An arginine on a loop, offering both a positive charge and a long flank to lie against, is the most distinctive residue of this site on the tRNA-binding domain of the phenylalanine--tRNA ligase beta subunit from Ehrlichia canis. The site also includes several acidic side chains and a hydrophobic surface of leucine, valine, cysteine and methionine.

Target sequence: CEHLKTFVIAEVLEVNPHHSANKLKICKVSDGKQILQVVCGASNVKVGMKSVLACVGSIMPTDQSIIEVVKLRGVESYGMLCSNDELGIVDHRNSKNGIIELPNTYNVGDTFF

The starting design, a helical minibinder of 72 residues: SREEREARRFVRRKAILVESWASGEDSASAMVRFAAGLVLARKNPTLGRLFRESYEENPAFRRLTDRILADQ

In that design, helix 2 lay across target C40, V70, L72 and M80. Helix 1 met target D63, Q64 and S65, while helix 4 and the tail ran past the arginine, R73. All structures and binding effects described here were computed, and none was measured. Each mutant was made from the best design so far, called the parent sequence.

## Mutant 1: K14->Q

K14->Q, in helix 1, was predicted to be deleterious. The lysine had formed a salt bridge with target D63 and a hydrogen bond with target S65, whereas the mutant could not be placed reliably on the target. Glutamine can form hydrogen bonds but has no charge, so the salt bridge may have been what it missed. The parent sequence kept K14.

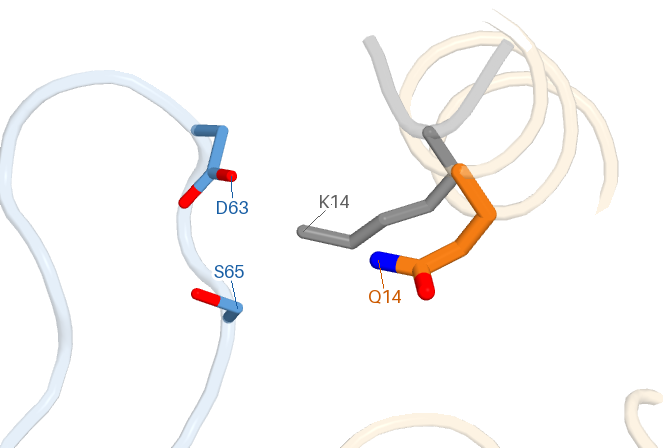
K14->Q beside target D63 and S65, with the old side chain in gray, the new one in orange and target residues in blue. The close-ups each come from a single predicted structure, whose polar contacts are dashed; some don't hold up in repeat predictions, and the text doesn't count them.

## Mutant 2: K14->H

The prediction for K14->H was deleterious too, and the edit was dropped. Again, no dependable binding arrangement emerged. Histidine is shorter than lysine and mostly uncharged at neutral pH, so both substitutions suggest that a long, positive side chain suited target D63 in this parent sequence.

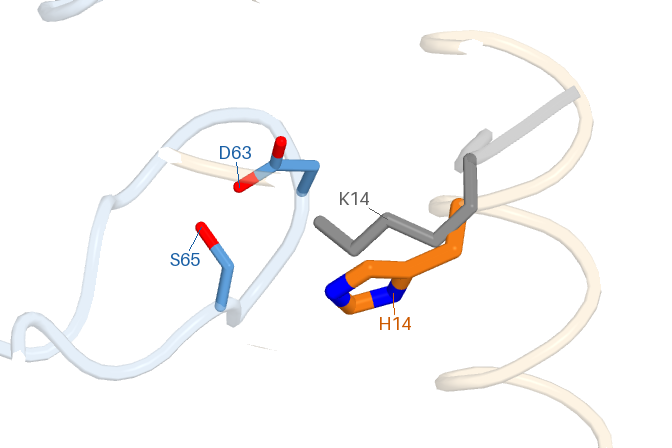
K14->H with target D63 and S65.

## Mutant 3: A28->V + L40->H

Together, the helix 2 edits A28->V + L40->H were predicted to be beneficial, and the mutant became the parent sequence. Binder A28 had rested against target C40, and valine extended that contact to L24 and G41. At position 40, histidine lay against target I66 just as leucine had.

Elsewhere, binder A36 gained contact with target E68, while binder G24 lost its backbone hydrogen bond to target K23. Fuller hydrophobic packing by valine is a plausible reason for the gain, but this pair alone could not separate the edits.

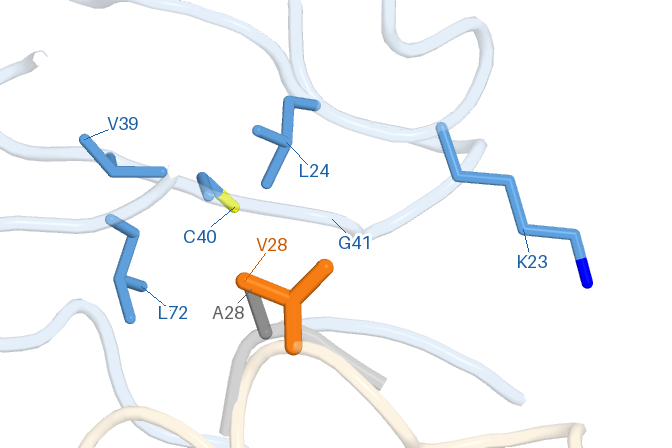
A28->V among target residues including L24, C40 and G41.

## Mutant 4: R33->A + A36->G

R33->A + A36->G, both in helix 2, was predicted to be deleterious and was not kept. Binder R33 had formed salt bridges with target D63 and E86 while lying against S65 and M80. Alanine only grazed D63 and S65. Glycine at 36 gave up alanine's packing against target E68, leaving faint contact with I66 and E68. Removing an arginine from between two acids looks costly, although either edit could have contributed.

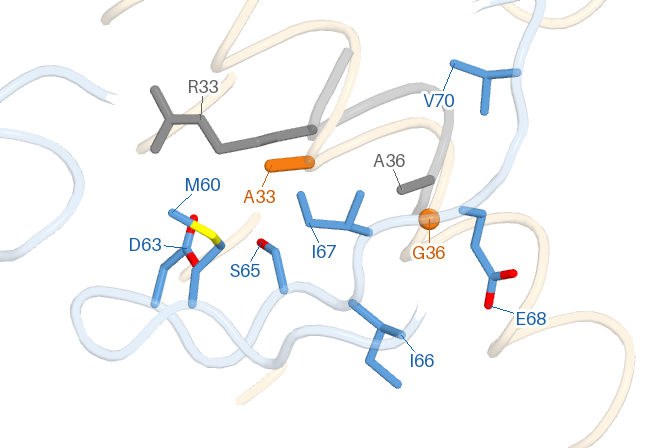
R33->A + A36->G near target D63, S65, I66 and E68.

## Mutant 5: R13->L + D71->Q

Combining R13->L in helix 1 with D71->Q in the tail had a deleterious predicted effect, so the parent sequence stood. Binder R13 had lain against target D63. Binder D71 had touched target L72 and R73 and hydrogen-bonded to the R73 backbone. The mutant gave no trustworthy complex to compare. Each edit removed a charge near an opposite charge on the target, and either loss might have mattered.

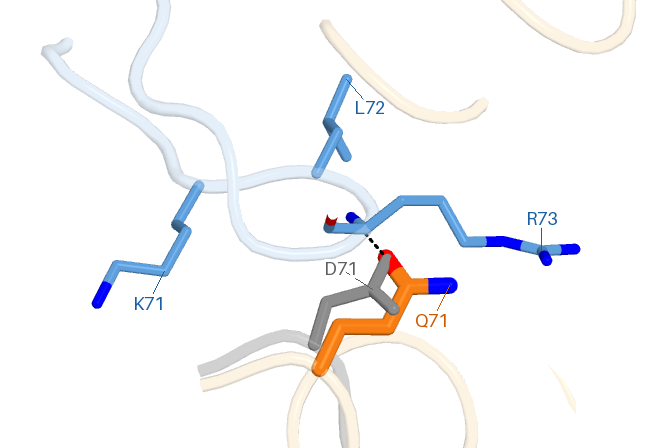
D71->Q with target K71, L72 and R73.

## Mutant 6: V28->L

V28->L, in helix 2, was predicted to be deleterious and was discarded. Valine had fitted against target L24, C40 and G41, but with leucine the binder's position became uncertain. Both side chains are hydrophobic, which points to shape: leucine reaches farther and branches one carbon later, and may have fitted this surface less well.

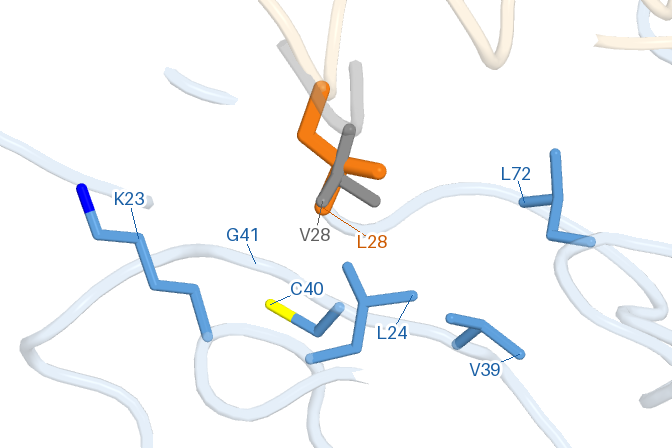
V28->L beside target L24, C40 and G41.

## Mutant 7: R63->E

A charge reversal in binder helix 4, R63->E, was predicted to be beneficial and was carried forward. Neither side chain made a lasting contact with the target. The only new contact lay elsewhere, between binder R13 and target Q64, so the interface offers no clear explanation.

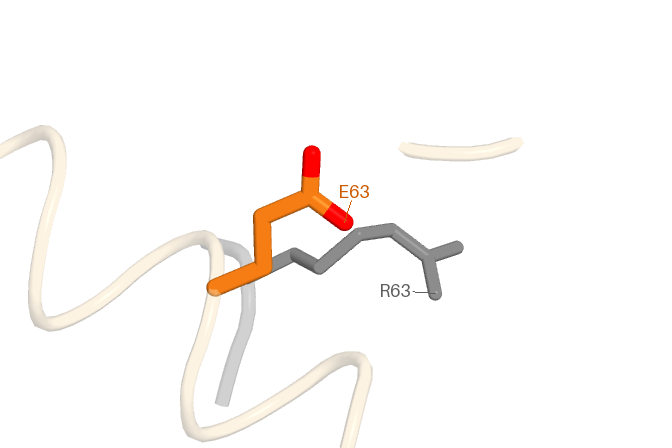
R63->E on the binder, with no target residue close enough to be drawn.

## Mutant 8: V28->A

Restoring the starting alanine with V28->A was predicted to be strongly deleterious, and valine stayed. In the parent sequence, V28 had pressed against target C40 and G41, whereas alanine scarcely reached these or L24. Binder R13, A36 and D71 also lost their contacts with target Q64, E68 and L72, respectively.

Because binder H40 remained, this mutant isolated one of the edits from mutant 3. It suggests that valine's extra methyl groups filled space that alanine left empty.

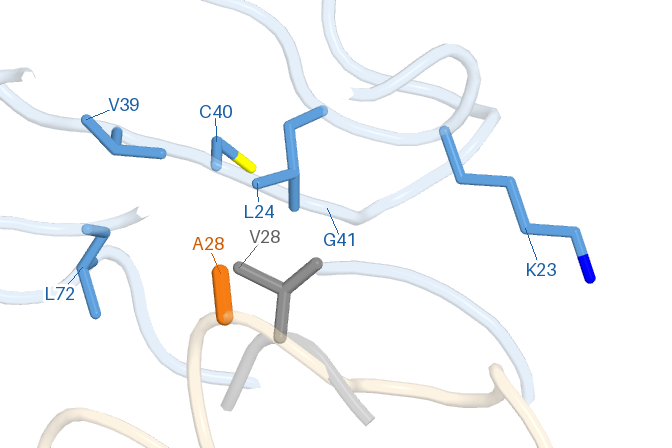
V28->A with target L24, C40 and G41.

## Mutant 9: V32->I

V32->I, in helix 2, was predicted to be beneficial and entered the parent sequence. Valine had contacted target L72 and M80, while isoleucine contacted V70 and M80. One helical turn away, binder V28 regained target L24. Isoleucine adds a carbon while keeping valine's branch next to the backbone, which may have seated the helix better on this hydrophobic surface.

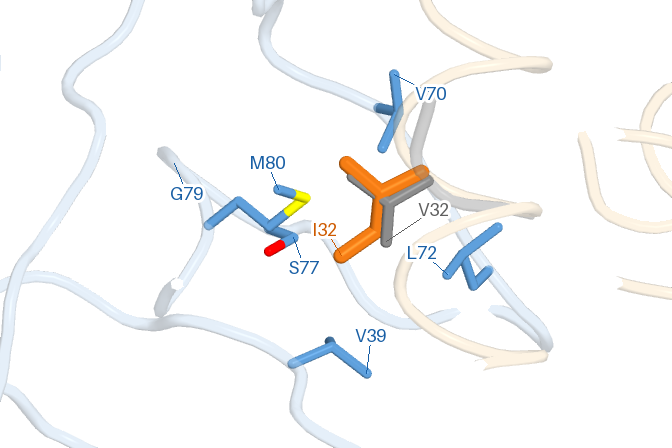
V32->I among target residues including V70, L72 and M80.

## Mutant 10: A36->G + V39->I

The helix 2 pair A36->G + V39->I had a beneficial predicted effect, and both edits were kept. Binder A36 had packed against target E68, whereas glycine only brushed I66, E68 and V70. Binder I39 lay against target E68, as valine had. Binder H40 lost the hydrogen bond and packing it had by then acquired with E68, and binder R13 lost target Q64.

These losses do not explain the gain. Since A36->G also appeared in mutant 4, its acceptance here casts more suspicion on R33->A there, without showing that glycine itself helped.

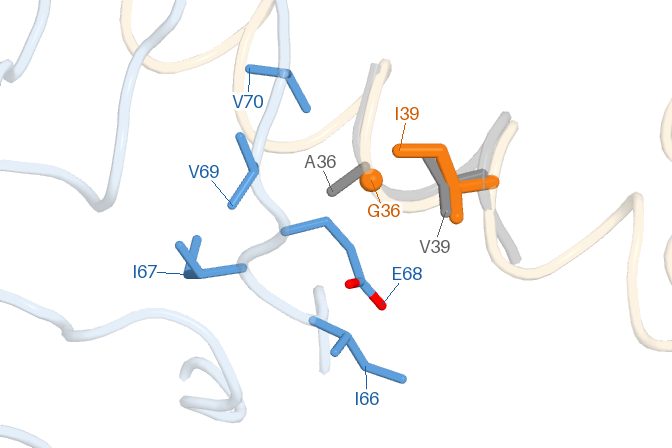
A36->G + V39->I near target I66, E68 and V70.

## Mutant 11: V28->K

For V28->K, the prediction was strongly deleterious, and the parent sequence was unchanged. Valine had been nestled against target L24, V39, C40 and G41, and no reliable placement was found for the lysine mutant. A long, charged side chain would probably have to shed water to enter this largely nonpolar patch, with little to compensate it.

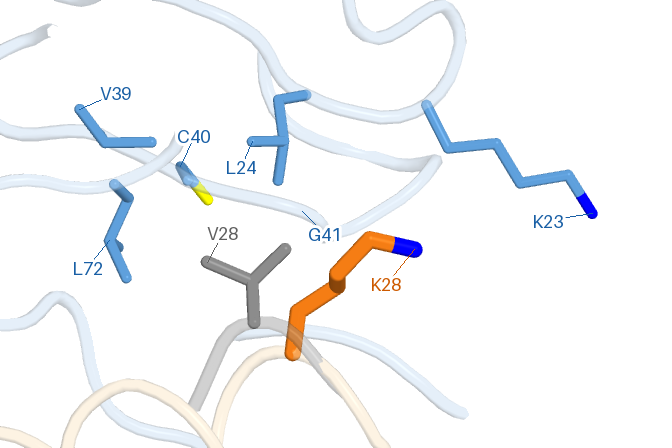
V28->K with target L24, V39, C40 and G41.

## Mutant 12: D26->E + R67->Y

D26->E + R67->Y was predicted to be beneficial and became the parent sequence. Binder D26, in the loop before helix 2, no longer had a steady partner on the target. The longer glutamate hydrogen-bonded to target S83 and lay against E86, despite the like charges of D85 and E86. In helix 4, binder R67 had held a positive charge near target R73. Tyrosine removed that charge, packed against R73 and made a backbone hydrogen bond to it.

Other contacts shifted as well. Binder S29 gained target M80 and binder H40 recovered its hydrogen bond to target E68, while binder K14 lost its salt bridge to target D63. Both edits made plausible new interactions, so neither could take the credit on this result alone.

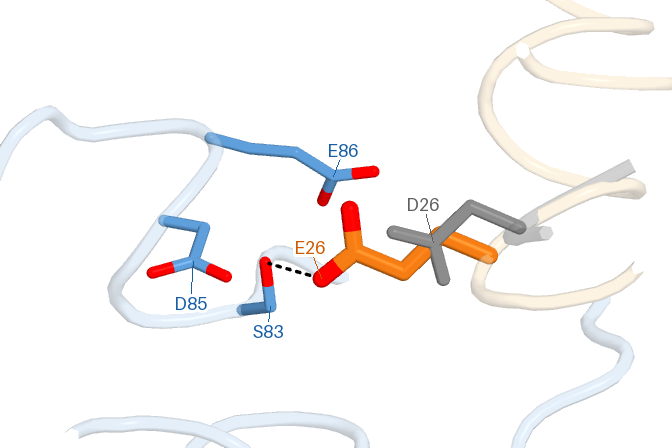
D26->E beside target S83, D85 and E86.

## Mutant 13: L17->F + E25->R

L17->F in helix 1, together with E25->R in the following loop, was predicted to be strongly deleterious. Neither edit was kept. Binder L17 had lightly touched target D63 and S65, and phenylalanine only skimmed D63. Binder E25 had just reached target K96, while arginine found no stable partner.

Next door, binder E26 lost its hydrogen bond to target S83. A positive charge near target K96 may have disturbed the loop, or the bulky ring may have shifted helix 1, but the direct contacts were too faint to explain so large an effect.

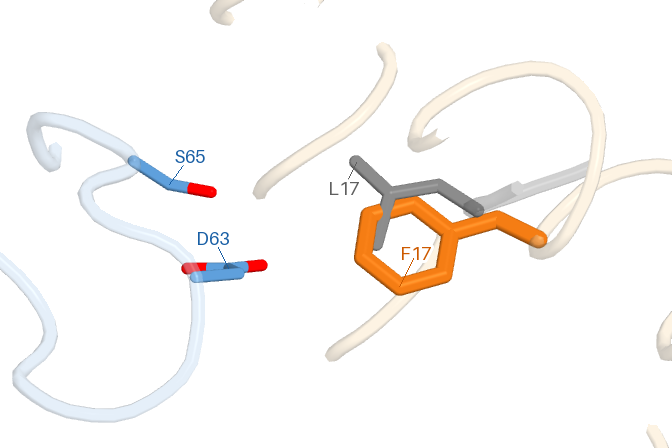
L17->F with target D63 and S65.

## Mutant 14: A35->L

The single helix 2 edit A35->L was predicted to be strongly deleterious and was rejected. Alanine and leucine both sat against target V70, so the extra bulk brought no new partner at that position. Helix 1 rearranged its contacts with target D63 and Q64, and binder E26 lost its hydrogen bond to target S83 and its packing against E86. Alanine may already have filled the available space, leaving leucine to push the binder out of position.

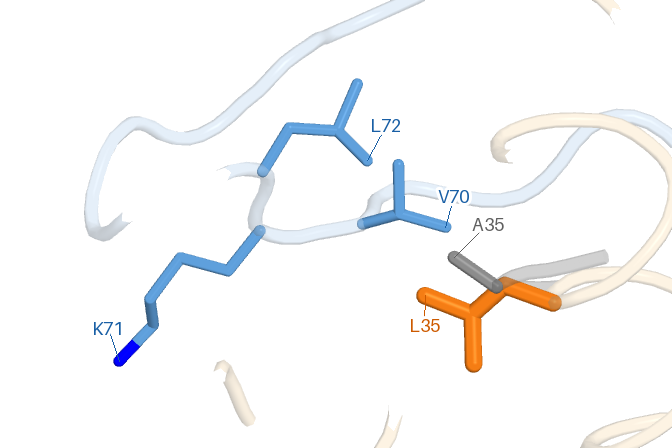
A35->L beside target V70, K71 and L72.

## Mutant 15: V28->W + I68->W

Two tryptophans, V28->W + I68->W, gave a strongly deleterious prediction and were dropped. Binder W28 kept target L24, C40 and G41, lost V39, and reached A42, M80 and I99. In helix 4, binder I68 had packed against target L72 and shared a backbone-to-backbone hydrogen bond with R73, whereas W68 merely grazed target V70 and K71.

Binder E26 also lost its hydrogen bond to target S83. Either large ring could have displaced the binder, so a wider reach at one position need not mean a better fit overall.

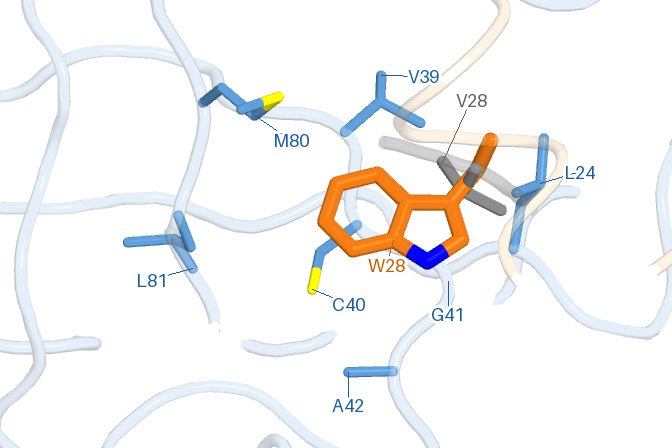
V28->W among target residues including L24, C40, G41, A42 and M80.

## Mutant 16: Y67->R

The helix 4 reversion Y67->R was predicted to be deleterious, so tyrosine remained. Its packing and backbone hydrogen bond with target R73 disappeared, and arginine made no lasting contact in their place. Binder K14 regained its salt bridge with target D63, but binder E26 lost its hydrogen bond to target S83.

With E26 still in the sequence, this mutant showed that tyrosine made its own predicted contribution. A neutral aromatic ring is probably a better neighbor for R73 than a second positive charge.

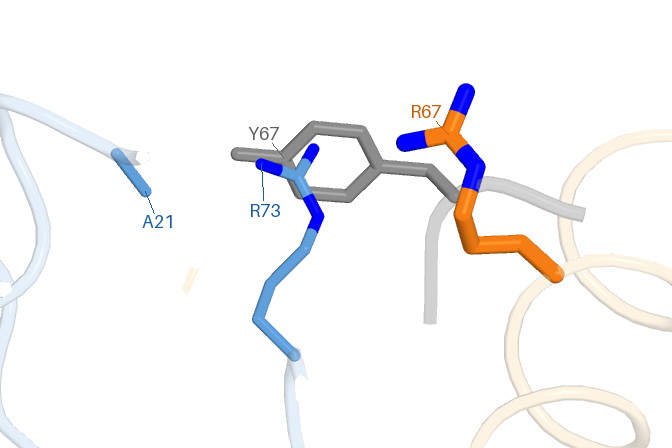
Y67->R with target A21 and R73.

## Mutant 17: I32->V

I32->V, a reversion in helix 2, was predicted to be deleterious and was not adopted. Both side chains lay against target M80, but with valine at 32, binder V28 lost contact with target V39. As in mutant 9, isoleucine went with fuller packing at position 28, suggesting that these neighbors on the helix worked together.

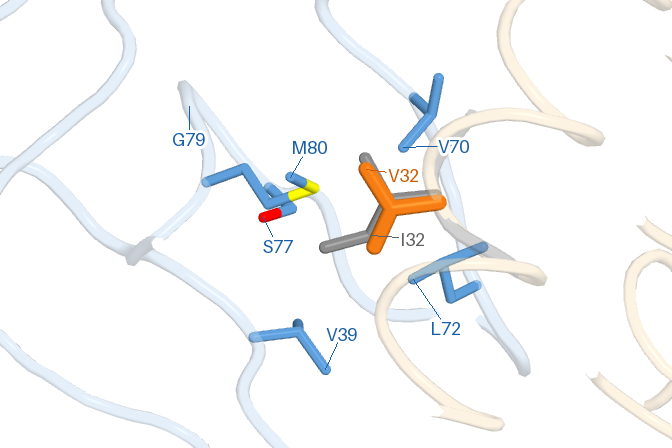
I32->V near target V39, V70, L72 and M80.

## The final design

The best design was mutant 12, which was predicted to be a large improvement on the start. It carried D26->E + A28->V + V32->I + A36->G + V39->I + L40->H + R63->E + R67->Y, and its interface was modelled with confidence.

Final sequence: SREEREARRFVRRKAILVESWASGEESVSAMIRFAGGLIHARKNPTLGRLFRESYEENPAFRELTDYILADQ

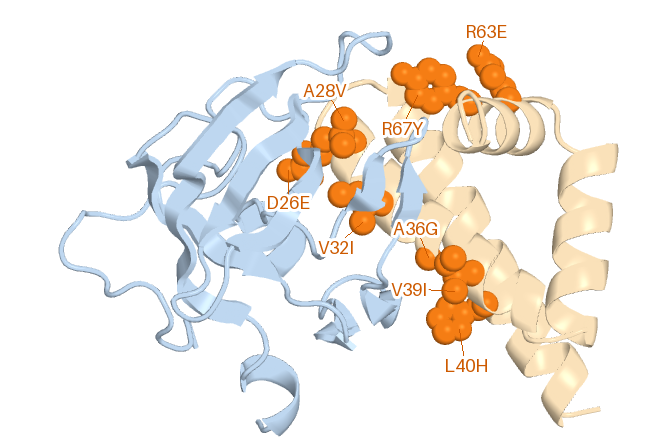
The whole final complex, with the target in pale blue, the binder in pale orange and the side chains that differ from the start as orange spheres.

## What this target wants

The predictions favored closely sized hydrophobic side chains on binder helix 2: valine at 28 against target L24, V39, C40 and G41, isoleucine at 32 against target M80, and a small alanine at 35 against target V70. On helix 4, they favored tyrosine at 67 beside target R73. Binder I68 and D71 also held that part of the target, although neither was tested alone.

Around this core, the favored design placed R33 between target D63 and E86, with hydrogen bonds from binder K14 to target S65, E26 to target S83, S29 to target E86, and H40 to target E68. Of these polar positions, only 14 was edited alone, and lysine was preferred to glutamine or histidine.

The predictions argued against alanine, leucine or lysine at binder position 28, a shorter valine at 32, a bulkier leucine at 35, and a positive charge at 67. Paired edits also cautioned, less specifically, against tryptophans at 28 and 68, phenylalanine at 17 with arginine at 25, and removing the charges of binder R13, R33 and D71.